A nanobody against a putative pre-16S rRNA nuclease

The target was a putative pre-16S rRNA nuclease from Candidatus Kinetoplastibacterium. Its binding site spanned a stretch of beta strand and the neighbouring helices and loops.

Target sequence: MHVMIEEVILSFDFGIKKIGVALGNTLTFESRPLEIIRSEKNSVRFDRIDFLLREWGVDHVIIGLPLNKDGSDQEMTSRCRRFANQIKGRFNVKVDFIDERYSSIEAQALLSKNDILEDAVAAAVILKDYLINIKNDLYSR

Starting nanobody (VHH) sequence: EVQLVESGGGLVQAGESLRLSCAASGSLSDGLLVGWYRQPPGKQREGVAAITSFGNPEYAESVKGRFAISKANAKNTVYLQMNSLRPEDTAVYYCKVLNLFKGYWGQGTQVTVSS

Here is the predicted structure of the unmutated complex.
């Protein structure tokens, strides 16, 4: 008998100056924008991330991975990988990437330019794409 | 589906305050972003303030310290408290509710700040 383990998932849209944050779960497969972390200082960033991981009982972190259309790295790709490694090393939490190349076009059409919470919505889209993939795998098996 | 009605706009003098309300016909607790946007005369619509379903507010730099967004889920209402109003705050103010893939807009309420 296969039982889906319910997970609470925190997602990040990483940027040098701002990090978009979203929260979701594998029970409802809902994803919701949570906040924006607006500091470049690692101590401030990771103290906030630690609080969020503990406050929400997070089991799994996902991070959007920006790639060129041909699958090659962009300038931000290595920074995202380093951010993921810092989370793994500091908090011993499961971290996975999701490929941003094909999921964001429809979602970006919904965002207005200069949307105040744009980065948090981007994180929620990343997480929704991940949750849809999990849901589809679960039901096809 | 959400229908939105803004109220509380009007004509005020610089330095005065107004409180805008946005009443929703559907549940705001459905995890949506809620925000206030404004369109100044002859300009494009711009974001003013937004609040996540978790209650975390964000503001445009031009209104930080003067405006406050809040949400009363039990009343399906979002508020924008606007203090220390300036003539450049003159605009039609719109309430917007966003789920991940669809936005709902109100019809807007006029705010005019005379010097």
């Amino acid at each position: 008998m296969h039982v889906m383990i319910e997970e609470v998932i925190l997602s990040f849209d990483f940027g040098i100056k701002k990090i978009g944050v979203a929260l979701g779960n594998t029970l409802t497969f809902e994803s919701r924008p949570l906040e924006i972390i607006r500091s470049e200082k690692n101590s401030v960033r990771f103290d906030r991330i630690d609080f969020l991981l503990r406050e929400w009982g997070v089991d799994h972190v996902i991070i959007g991975l920006p790639l060129n259309k041909d699958g090659s790295d962009q300038e931000m790709t290595s920074r995202c990988r380093r951010f993921a490694n810092q989370i793994k090393g500091r908090f011993n939490v499961k971290v996975d990437f999701i490929d941003e190349r094909y999921s964001s076009i429809e979602a970006q059409a919904l965002l207005s330019k200069n949307d105040i919470l744009e980065d948090a919505v981007a994180a929620a889209v990343i997480l929704k794409d991940y949750l849809i993939n999990i849901k589809n795998d679960l039901y096809s098996r | 589906e959400v229908q939105l009605v803004e109220s509380g706009g009007g004509l005020v003098q610089a330095g005065e305050s107004l409180r805008l309300s946005c009443a929703a016909s559907g549940s705001l607790s459905d995890g949506l972003l809620v925000g206030w946007y404004r369109q100044p005369p002859g300009k494009q619509r711009e974001g003013v303030a937004a609040i996540t379903s978790f209650g975390n507010p964000e503001y445009a730099e031009s209104v930080k310290g003067r405006f406050a967004i809040s949400k009363a889920n039990a009343k399906n209402t979002v508020y924008l408290q606007m203090n220390s109003l300036r003539p450049e705050d003159t605009a039609v103010y719109y309430c917007k509710v966003l789920n991940l893939f669809k936005g709902y807009w109100g019809q807007g309420t006029q705010v005019t700040v005379s010097s």

All structures and binding outcomes here were computational estimates, and none was measured. Residues were numbered sequentially along each chain, without an antibody numbering scheme.

At the start, the binder's CDR2 lay along the target strand from R32 to E35, and its CDR1 backbone hydrogen-bonded to target R32. CDR3 reached target A124 and K128, while the binder's framework residue Y37 hydrogen-bonded to target D115. Every swap was made in the binder, on the best design so far.

Round 1 combined F54L in CDR2 with L100D in CDR3, and the modelled interaction got weaker. Binder F54 had rested against target L23, R32, P33, L34 and W56, and binder L100 against target A124 and K128. The variant could not be placed reliably. Shrinking one nonpolar side chain or charging the other could each have cost packing.

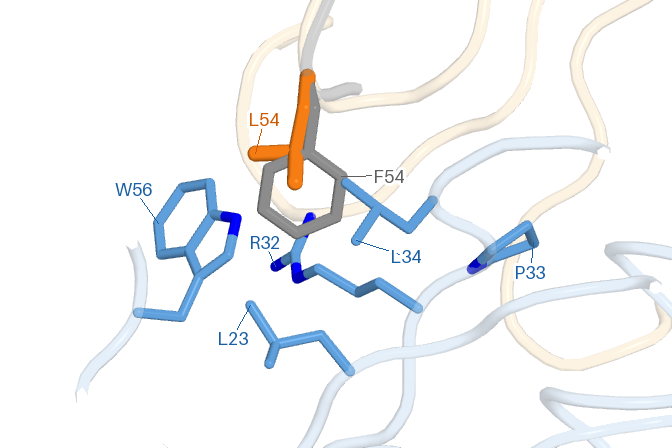
F54L overlaid on the earlier pose, with the old side chain gray, the new one orange and target L23, R32, P33, L34 and W56 blue. These views use one predicted model apiece and draw its polar contacts as dashes; the text counts only contacts that most of the models share.

Round 2 paired F54L with K102Q in CDR3, which also weakened the modelled interaction. Binder K102 had only grazed target L110, and the variant's position was uncertain. The shared swap suggested that the aromatic ring at 54 mattered, though F54L was never tried alone.

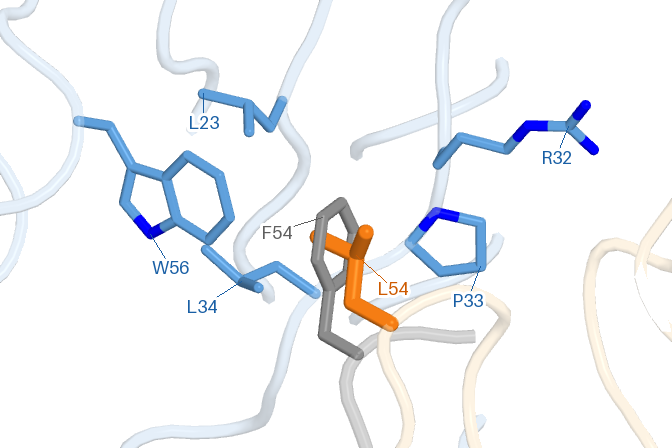
F54L beside target L23, R32, P33, L34 and W56.

In round 3, the CDR2 swaps T52F and E58M gave a weaker modelled interaction. Binder T52 had hydrogen-bonded to the backbone of target L34 while touching P33 and L117, and binder E58 had formed a salt bridge with target R38. No dependable pose emerged. Phenylalanine lacks the hydroxyl and methionine the charge, so either swap could have been responsible.

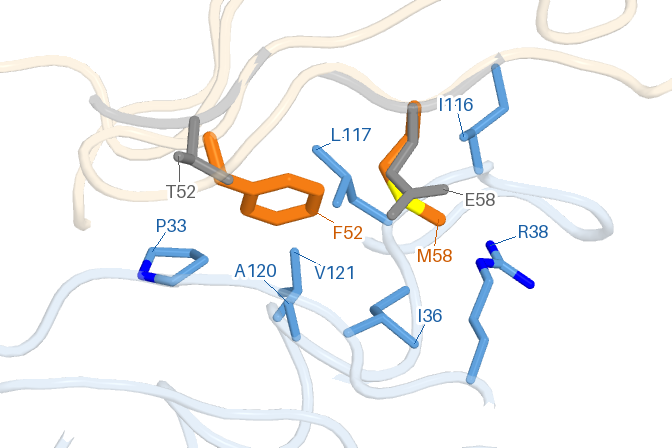
T52F and E58M overlaid on the earlier pose, near target P33, I36, R38, I116 and L117.

Round 4 tried L32Y in CDR1, and the modelled interaction weakened. Binder L32 had made only glancing contact with target R32, and the tyrosine variant had no clear placement. The larger ring may have been hard to accommodate. The starting nanobody remained the best design so far.

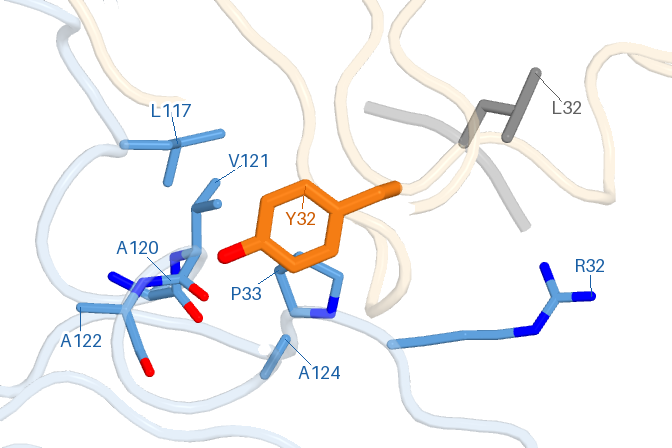
L32Y overlaid on the earlier pose, near target R32, P33, L117, V121 and A124.

Round 5 tried L98R in CDR3, and the modelled interaction became much stronger. The leucine had scarcely reached target V121, whereas the arginine hydrogen-bonded to target S112 and formed a salt bridge with D115. A long, positive side chain apparently suited this polar, acidic patch. Elsewhere, binder L100 gained contact with target P33, and binder F101 with target Q108. Binder G31 lost its backbone hydrogen bond to target R32, and binder L33 its contact with target L117. L98R was carried forward.

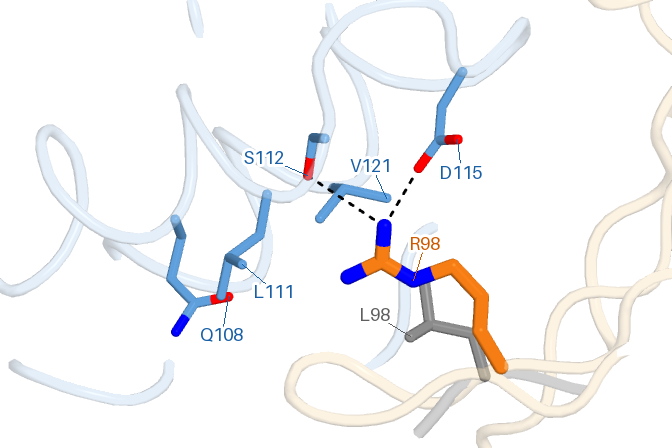
L98R with target Q108, L111, S112, D115 and V121.

With G103R in CDR3, round 6 produced a much weaker modelled interaction. The glycine had made no consistent contact with the target, and the variant could not be positioned with confidence, so contacts did not explain the result. Glycine allows backbone shapes that other residues resist, and the loop may have depended on that.

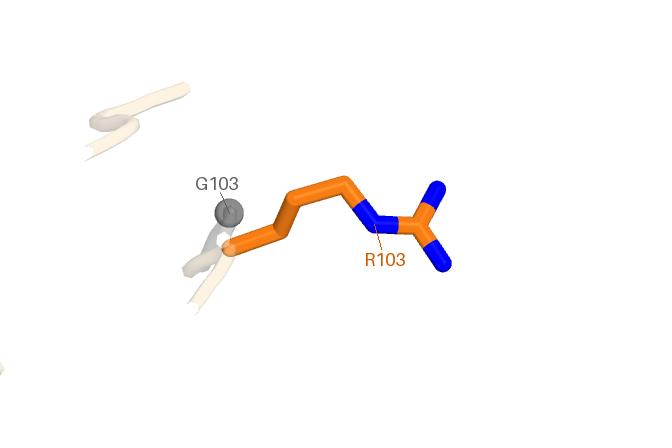
G103R overlaid on the earlier pose, with no target residue near enough to draw.

Round 7 introduced N56Y in CDR2 and left the modelled interaction about the same. The asparagine had hydrogen-bonded to the backbone of target L34 and leaned on E35. Tyrosine lay against both without that bond, and binder Y37 stopped packing against target D115. The ring's added contact may have offset these losses. The swap was not kept.

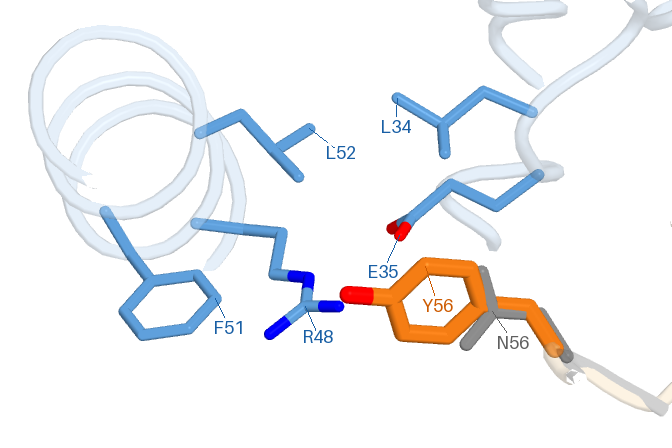
N56Y with target L34, E35, R48, F51 and L52.

In round 8, G31A in CDR1 and E58D in CDR2 together strengthened the modelled interaction. Binder A31, like the glycine, only brushed target R32. Binder D58 kept the salt bridge with target R38 and the contacts with I116 and L117, but no longer reached I36. Meanwhile binder L32 settled against target R32 and P33, and binder L33 regained target L117. The shorter acid or the stiffer CDR1 backbone may have improved the fit, but their effects could not be separated. Both swaps were kept.

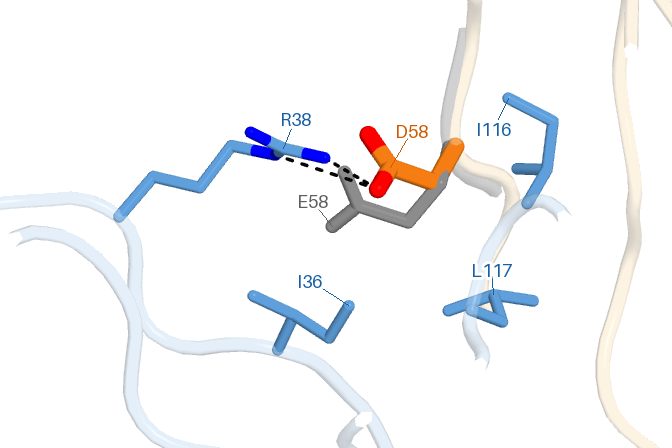
E58D with target I36, R38, I116 and L117.

Round 9 combined L32Y with F101R in CDR3, and the modelled interaction came out weaker. Binder Y32 kept the leucine's contacts with target R32 and P33, reached A124 and hydrogen-bonded to the backbone of S31. Binder F101 had skimmed target S104, Q108, L111 and V125, while the arginine found no lasting partner. Binder R98 also lost its hydrogen bond to target S112. That loss or the added positive charge may have outweighed the new contacts, though neither swap could be singled out.

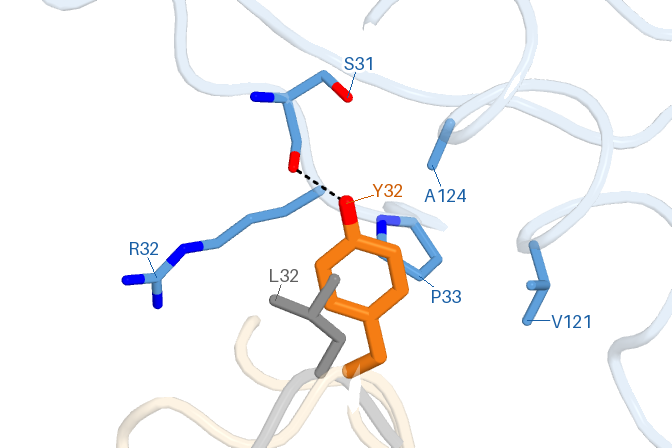
L32Y with target S31, R32, P33, V121 and A124.

F101E, in round 10, made the modelled interaction stronger. Of the phenylalanine's faint contacts, the glutamate retained only a brush with target L111, so contacts did not explain the gain. A negative charge may have suited an exposed spot near target K128, which would also fit the result with arginine in round 9. F101E joined the best design so far.

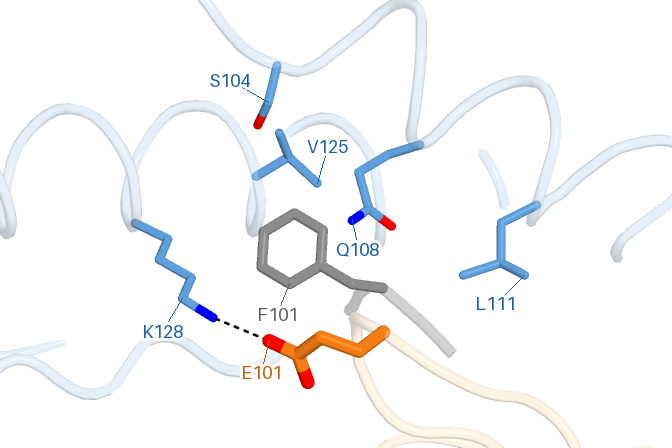
F101E with target S104, Q108, L111, V125 and K128.

Round 11 made the CDR2 swap I51R, and the modelled interaction weakened sharply. The isoleucine had hardly touched target L117, and the variant yielded no trustworthy pose. This position usually points into a nanobody's core, where a charge could have disturbed the support for CDR2.

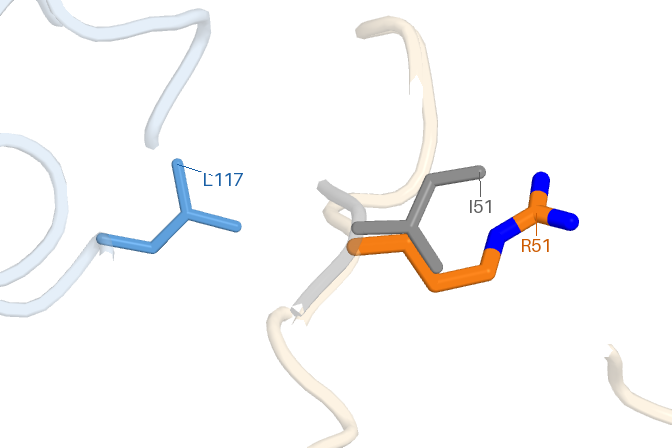
I51R near target L117.

After L32N in round 12, the modelled interaction was essentially unchanged. The asparagine stayed against target P33 but gave up R32, while binder L100 picked up contact with target P33. Position 32 therefore seemed not to require a nonpolar side chain. The leucine was retained.

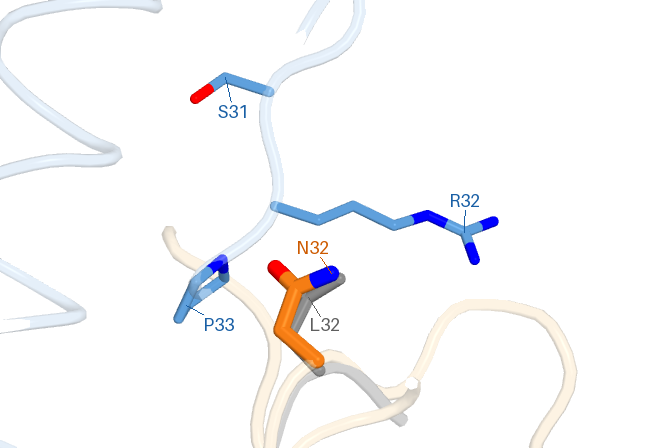
L32N with target S31, R32 and P33.

Round 13 paired L32F with N56T and weakened the modelled interaction. Binder F32 still lay against target R32 and P33, and binder T56 preserved the hydrogen bond to the target's L34 backbone and the contact with E35. The backbone of binder D30 even gained a hydrogen bond to target R32. The contacts offered no explanation for the decline.

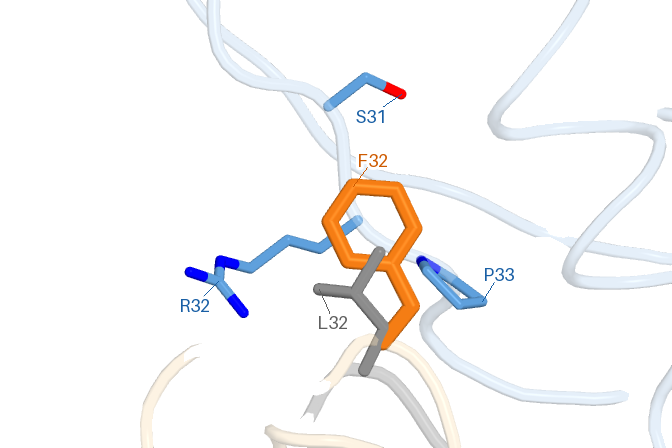
L32F with target S31, R32 and P33.

L32Q and I51Y, in round 14, left the modelled interaction much weaker. Binder L32 had rested on target R32 and P33, and binder I51 had just grazed target L117. The variant's placement was unreliable. Since asparagine had been tolerated at 32 and arginine had been costly at 51, I51Y was the likelier cause, although it was not isolated.

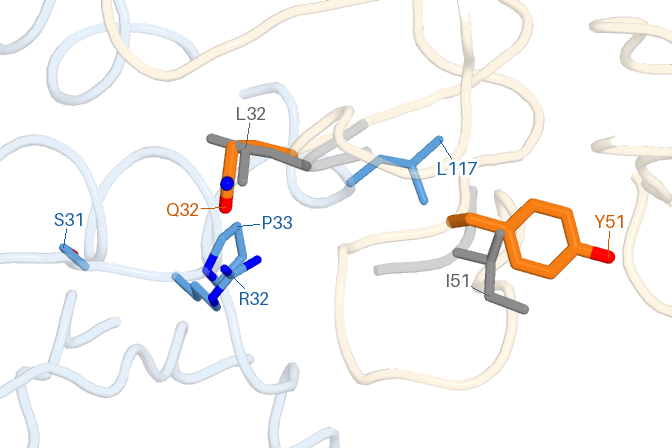
L32Q and I51Y with target S31, R32, P33 and L117.

Round 15 combined N56T with R98F, and the modelled interaction became far weaker. Binder T56 again kept the asparagine's contacts. Binder F98 lay against target L110, with neither the arginine's hydrogen bond to S112 nor its salt bridge with D115. Together with round 5, this pointed to the lost polar contacts, though N56T may have contributed.

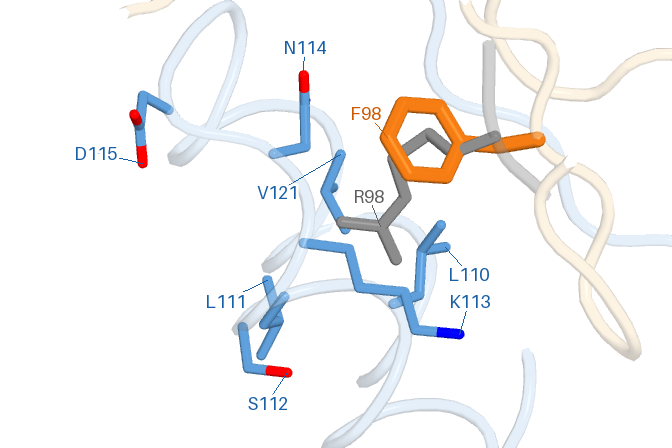
R98F with target L110, L111, S112, D115 and V121.

In round 16, L100V gave a weaker modelled interaction. Binder L100 had nestled against target A124 and K128, with a hydrogen bond from its backbone to target Q108. Valine held no stable contact, probably because it was too short to reach the helix.

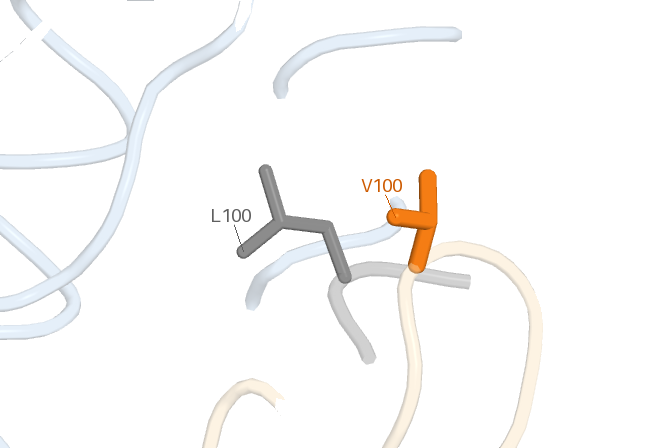
L100V, with the old binder overlaid on the new pose and no target residue near enough to draw.

The best design overall came from round 10 and carried G31A, E58D, L98R and F101E. Its modelled interaction was much stronger than the starting nanobody's, and its interface was predicted with moderate confidence.

Final sequence: EVQLVESGGGLVQAGESLRLSCAASGSLSDALLVGWYRQPPGKQREGVAAITSFGNPDYAESVKGRFAISKANAKNTVYLQMNSLRPEDTAVYYCKVRNLEKGYWGQGTQVTVSS

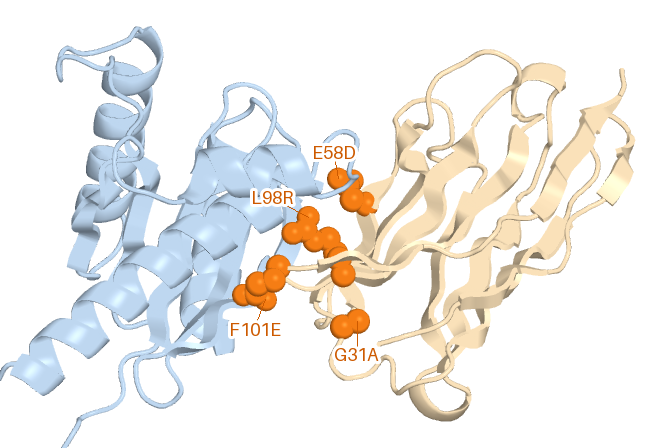
The whole final complex, with the target pale blue, the binder pale orange and the side chains that differ from the start as orange spheres.

Against this target, the predictions most clearly favored arginine at binder position 98, facing target S112 and D115, with binder Y37 and K96 also engaging D115. They favored leucine at binder 100 against target A124 and K128, and glutamate at binder 101 despite its scant contact. In CDR2, the preferred design held a small hydroxyl side chain at 52 for the target's L34 backbone, an aromatic ring at 54 against target L23 and W56, and an acid at 58 opposite target R38, though these three were only ever changed in paired swaps. Binder L33 and A50 added nonpolar contact around target L117.

The predictions tolerated asparagine at binder 32 and tyrosine at 56 without rewarding either. They disfavored replacing binder I51 or G103 with larger residues, even though both had little or no target contact, and they disfavored a nonpolar residue at 98, a shorter one at 100 and, less certainly, an aromatic ring at 32.